Minibinder mutations against a Geobacteraceae PEP-CTERM protein

The target was a PEP-CTERM protein-sorting domain-containing protein from Geobacteraceae, and the sequence used may represent one domain of it.

Target sequence: MRKSLCLLVVTMLLTWMTTSANALSIRLSDGGANTVTIGDNAAGDANATLGAVTYIGAVGAFTTNVATGLSYPVLGSTSYPWLDLSSVDVTSNSGTNTLFIYLTDTGFTGDYPGFEAKIGGITSGTVKYSTYFDAGNTAFAQTSMLTDALYAGPAFSDVRTASAIELTSPYSLTLAMEITHTDWSVTSFDASLNPVPEPGTLLLLGAGLLGFGMYGRRRNQI

Starting binder sequence: DEEIKKLRRAYKKEMLKIYNKMRKEYAKMGKDVYDMFPPLAKVIKKLYKDYEKKMKKLKKKKKK

Folding the sequences together gives this model.
Amino acid sequence: MRKSLCLLVVTMLLTWMTTSANALSIRLSDGGANTVTIGDNAAGDANATLGAVTYIGAVGAFTTNVATGLSYPVLGSTSYPWLDLSSVDVTSNSGTNTLFIYLTDTGFTGDYPGFEAKIGGITSGTVKYSTYFDAGNTAFAQTSMLTDALYAGPAFSDVRTASAIELTSPYSLTLAMEITHTDWSVTSFDASLNPVPEPGTLLLLGAGLLGFGMYGRRRNQI
Amino acid sequence: DEEIKKLRRAYKKEMLKIYNKMRKEYAKMGKDVYDMFPPLAKVIKKLYKDYEKKMKKLKKKKKK
């Protein structure tokens, strides 16, 4: 009887002390047998900070000198999602090879009309950067595409926005990178995804709705 | 061909050095890292032009 009461109290305390588990994870793959998936503060994470996951090592023909993913609480919060692939630095052997990098986190809330994707870096190959949300809140899910773009060397930078009207909480976010090298090559970049109040298309619709709303509000000038 | 590979690797290593140095400087100053990319692109594109000139000269030497 005392053990059952103590277990109940400890269970209730653990429930109160357990914040939303950070599901931040990074995955690197050569598209074949060499795949590494690392959870934040799990085995293989070279970064002990909660909200930061780091991989250093080989993935097939690629040497990942560093690949760090950031999320809450390092960047943003559960109600202000902010993912960043920070200072990704990879080199590869000769020949044609592709490295896939995915960064994901889950349990995001907040009703945002859109997202902004930023990227910048250098490459002696190509970098494809795609971003996704998933209303099912599944890690690494690529259910609803936000942005998709291909960049070539020697240097690149870009900012893109996308609407997310169908967004429902809780949801996951996923960043997907495809790095293709056709010779001994280097690629280094930073990439982010964060909410914005209105992308361009939604801004036009919003301005129209505000105009209509202001016309209707003239009777309420008190 | 070994000399061509050496020049190509040296160029690519220098790209990486410039990127890492500039990123480190922006981080130290508390600046937004994404603001470094326009000035970085100018430096890297100049480096690429210099590399192309050296590569053309090297390939010309090899044909002689």

The site lay mostly on the target's strands, where small and nonpolar residues such as G120, G121, I122 and V186 were accompanied by the charged D84, K118 and D190. Target loops contributed P154, D183 and W184, among others. The 64-residue binder met this surface with two helices, and its starting sequence served as the first lead. All structures and outcomes described here were computed, so each change in binding is a prediction rather than a measurement.

Mutant 1. R23L replaced an arginine in binder helix 1 that formed a salt bridge with target D190, hydrogen-bonded to S86 and lay against S87. Predicted binding was greatly reduced. The mutant could not be placed reliably on the target, probably because leucine offered neither a charge nor a hydrogen-bond donor to this polar patch.

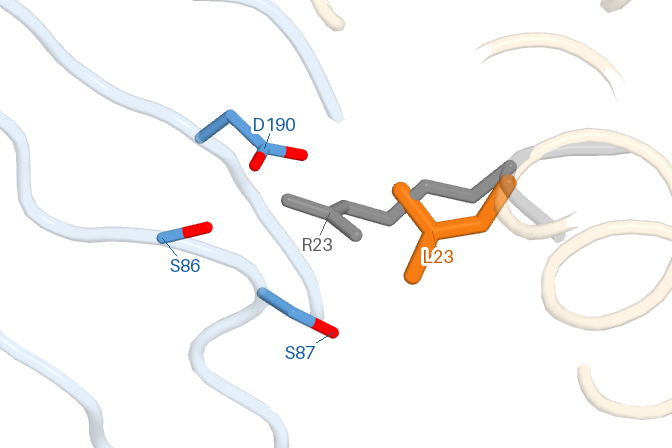
R23L laid onto the earlier design's pose, with the old side chain in gray, the new one in orange and target S86, S87 and D190 in blue. These views use one predicted model apiece and draw its polar contacts as dashes; the text counts only contacts that most of the models share.

Mutant 2. Y34R changed a helix 2 tyrosine that hydrogen-bonded to target D84 and the backbone of A191 and S192, while also resting against K118, I119 and D190. It came out far behind in the prediction. No dependable binding pose emerged, suggesting that a flexible, charged chain could not stand in for the ring and its hydroxyl, even with aspartates nearby.

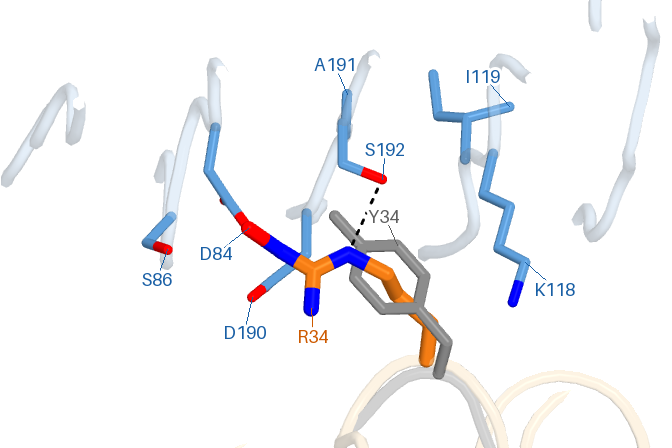
Y34R with target D84, K118, D190, A191 and S192.

Mutant 3. K12Y altered a helix 1 lysine that touched target S124, W184, S185 and V186, with hydrogen bonds to S185 and the W184 backbone. Computed binding went up sharply, and this mutant became the current lead. Tyrosine kept the same neighbours and the backbone bond, though not the bond to S185. Its broad, rigid ring may have covered this partly nonpolar patch better, without the cost of burying a charge.

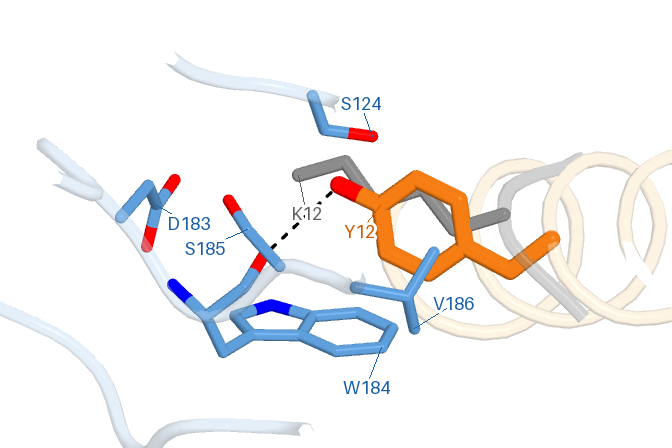
K12Y with target S124, W184, S185 and V186.

Mutant 4. Y34F, made on the K12Y lead, removed the hydroxyl from the tyrosine that bonded to target D84, A191 and S192. Predicted binding was reduced. Phenylalanine preserved the packing but lost the hydrogen bonds, the likely source of the penalty. Elsewhere, binder V33 gained contact with target D190 while binder F37 lost it, and binder R8 came away from target W184.

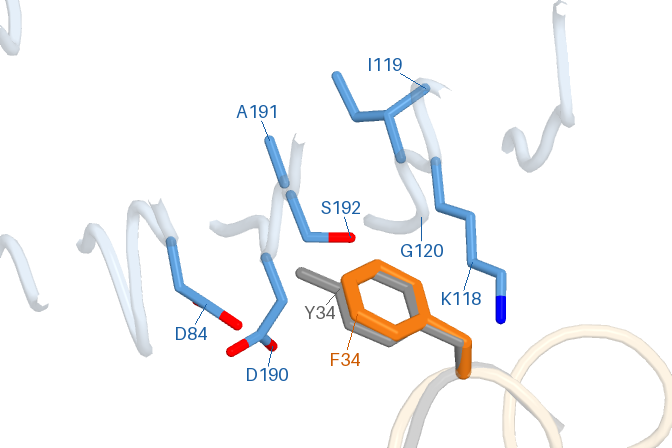
Y34F with target D84, K118, I119, A191 and S192.

Mutant 5. R8I replaced a helix 1 arginine that paired with target D183 and leaned on W184. The mutant fell far behind the current lead in the prediction. Isoleucine still touched W184, and binder Y19 gained a hydrogen bond to the target's D190 backbone, but these apparently could not make up for the missing salt bridge.

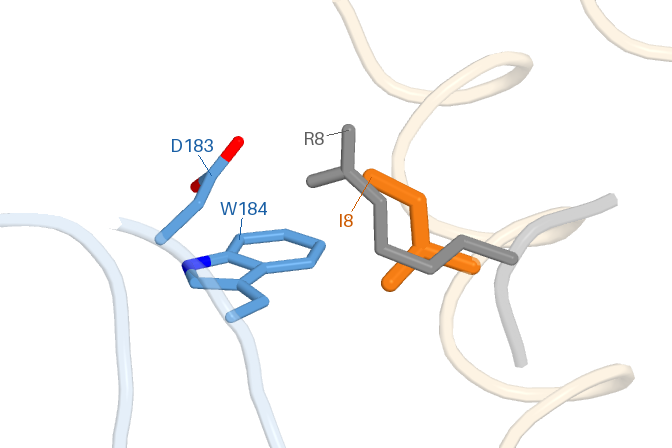
R8I with target D183 and W184.

Mutant 6. Y34M put a flexible, nonpolar chain in place of the tyrosine that reached target D84 and the A191 and S192 backbone. Computed binding went down steeply. Methionine retained contact with K118, I119 and D190 only, and the salt bridge from binder D32 to target K118 disappeared. Losing the ring as well as the hydroxyl probably cost more than losing the hydroxyl alone.

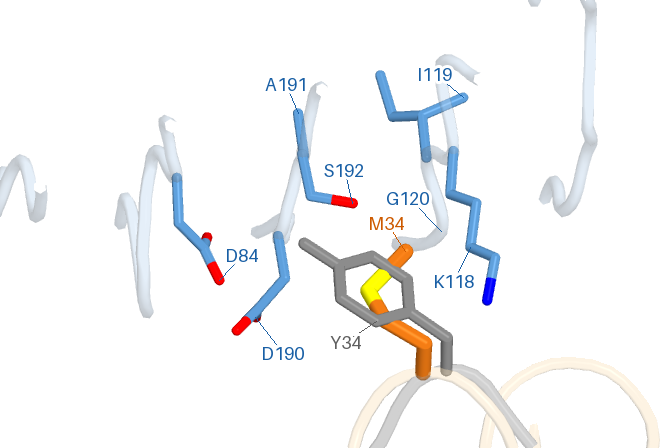
Y34M with target D84, K118, I119 and D190.

Mutant 7. M15I exchanged a helix 1 methionine that rested on target I122. Predicted binding was essentially unchanged, and the mutation was not kept. Isoleucine made the same contact, so either hydrophobic side chain seemed adequate. Binder R8 traded its D183 salt bridge and W184 packing for hydrogen bonds to the target backbone at S124 and W184. Binder Y12 lost its bond to W184 and gained contact with target P154.

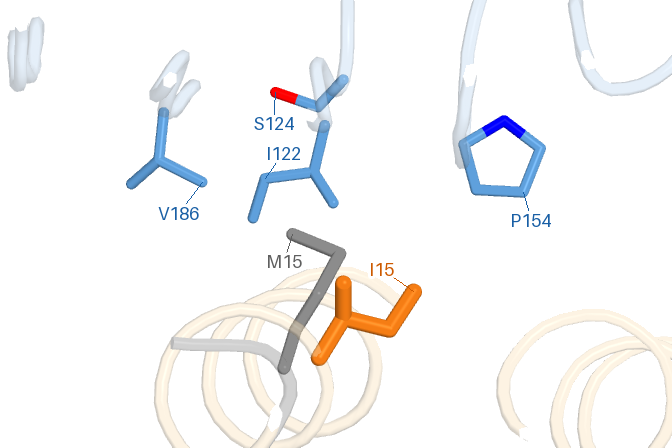
M15I with target I122, S124, P154 and V186.

Mutant 8. Y34L substituted leucine for the tyrosine that lay along target K118, I119 and D190 and bonded to D84, A191 and S192. Predicted binding was strongly reduced. Leucine held on to the former group but did not engage the latter. As with methionine, nonpolar bulk appeared insufficient at this position.

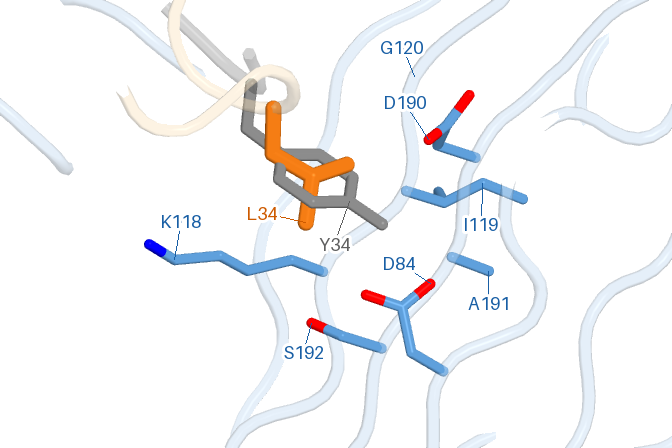
Y34L with target D84, K118, I119, D190, A191 and S192.

Mutant 9. D32A trimmed an aspartate in the binder's loop that formed a salt bridge with target K118. It came out far behind in the prediction. The modelled complex had no trustworthy arrangement. The charge pair may have helped to anchor the loop, although an effect on the loop's own shape was also possible.

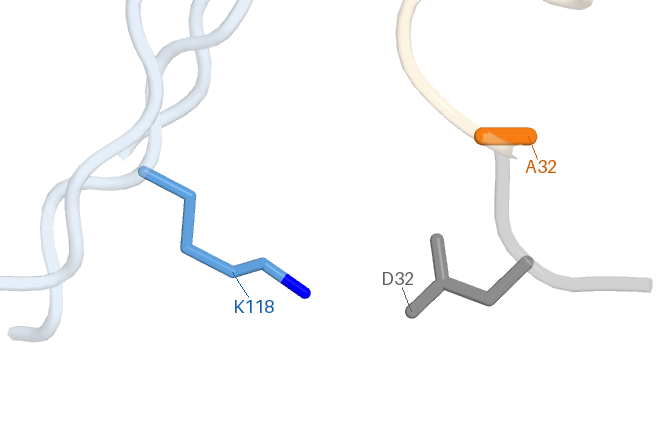
D32A laid onto the earlier design's pose, with target K118.

Mutant 10. Y34V placed a short, branched residue where tyrosine had spanned target D84, K118, I119 and D190 through S192. Computed binding dropped heavily. The binder's position was too uncertain to assign contacts. Valine presumably lacked both the reach and the hydrogen bonding of tyrosine, and it is also a poor helix former.

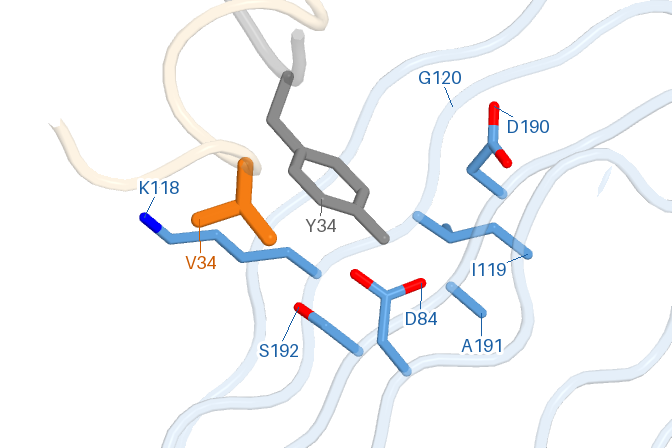
Y34V with target D84, K118, I119, D190 and S192.

Mutant 11. F37Q changed a helix 2 phenylalanine that lay over target G120 and G121 and touched S157 and D190. Predicted binding was greatly reduced. No convincing pose was found. Glycines leave a strand's backbone exposed as a flat surface, which an aromatic ring probably covered much better than a flexible, polar glutamine could.

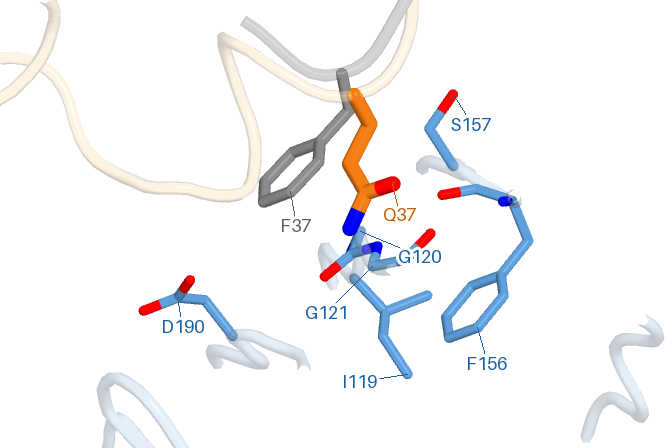
F37Q laid onto the earlier design's pose, with target G120, G121, S157 and D190.

Mutant 12. R8L put leucine in place of the arginine that engaged target D183 and W184. The prediction left it far behind the current lead. Leucine only grazed these two residues. Together with R8I, this suggested that the position needed a long side chain capable of polar contacts with the target loop.

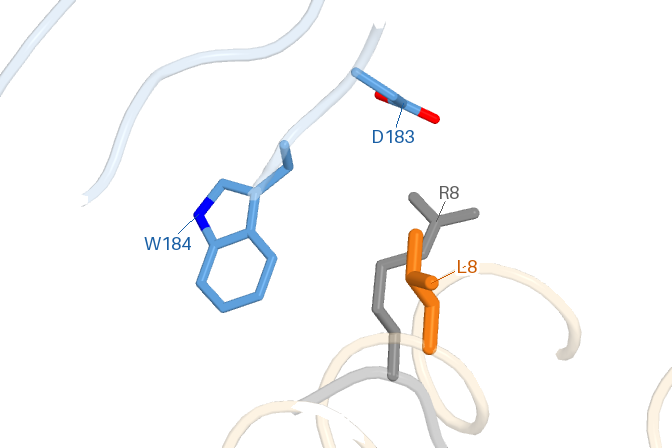
R8L with target D183 and W184.

Mutant 13. R23K swapped in lysine for the arginine that contacted target S86 and S87 and paired with D190. Computed binding stayed about level, and the current lead kept its arginine. Lysine preserved the salt bridge and hydrogen-bonded to S87 instead of S86. Set beside R23L, this implied that positive charge and polar bonding mattered more than the exact side chain.

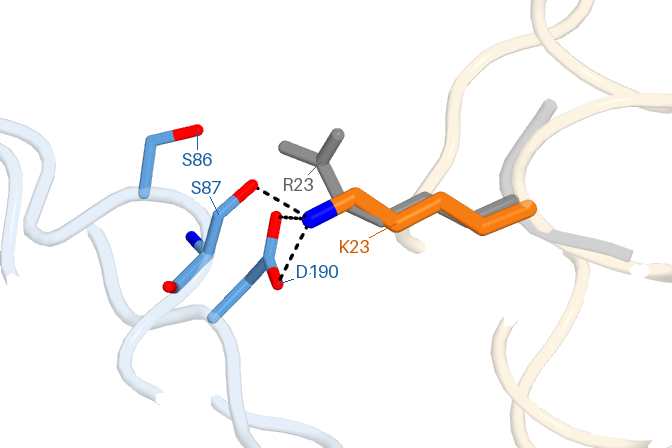
R23K with target S86, S87 and D190.

Mutant 14. F37I replaced the ring over target G120, G121, S157 and D190 with a branched aliphatic group. Computed binding went down by a wide margin. The mutant did not settle into a reliable pose. Since both glutamine and isoleucine fared poorly, the flat shape of phenylalanine probably mattered beyond its hydrophobicity.

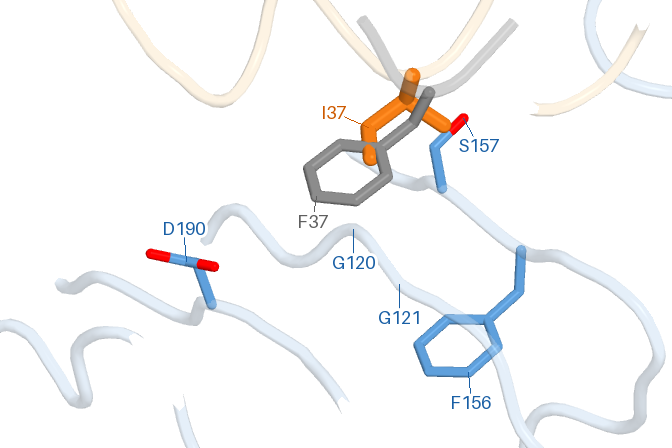
F37I with target G120, G121, S157 and D190.

Mutant 15. N20H changed a helix 1 asparagine that had no persistent contact with the target. Predicted binding was improved, and the mutation was carried forward. Histidine formed a hydrogen bond to target D89, and the neighbouring binder Y19 gained packing against target F189. The slightly longer reach of histidine likely brought an unused polar partner into the interface.

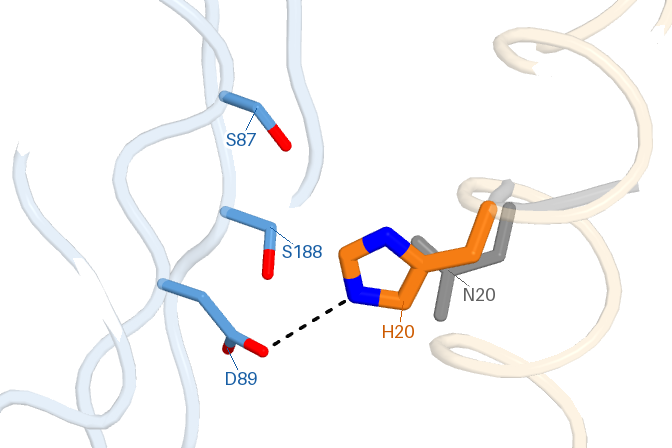
N20H with target S87, D89 and S188.

The best design overall was K12Y+N20H. It came out far ahead of the starting binder in the prediction, and its interface was modelled with confidence.

Final binder sequence: DEEIKKLRRAYYKEMLKIYHKMRKEYAKMGKDVYDMFPPLAKVIKKLYKDYEKKMKKLKKKKKK

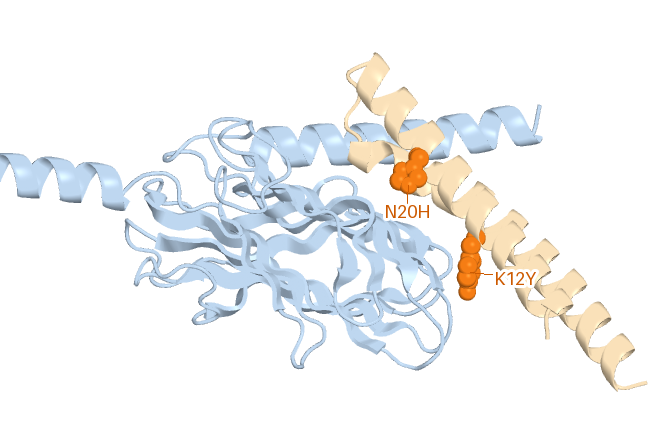
The whole final complex, with the target in pale blue, the binder in pale orange and the K12Y+N20H side chains as orange spheres.

Against this target, the predictions favored aromatic rings supported by specific polar contacts. Binder position 34 did best with tyrosine, apparently using its ring for packing and its hydroxyl to reach target D84 and the A191 and S192 backbone. Position 37 preferred phenylalanine over the target's G120 and G121, and position 12 preferred tyrosine to lysine beside target W184 and V186. Histidine at position 20 added a bond to target D89.

The predictions also favored complementary charges: binder R8 facing target D183, binder D32 facing target K118, and arginine or lysine at position 23 facing target D190. Position 15 accepted methionine or isoleucine against target I122. Binder R9, L16, Y19, I44 and Y48 also lined the final interface, but their preferences were not tested. The changes to avoid, as computed, were aliphatic replacements of the charged residues at 8, 23 and 32, removal of the ring at 34 or 37, and loss of the Y34 hydroxyl.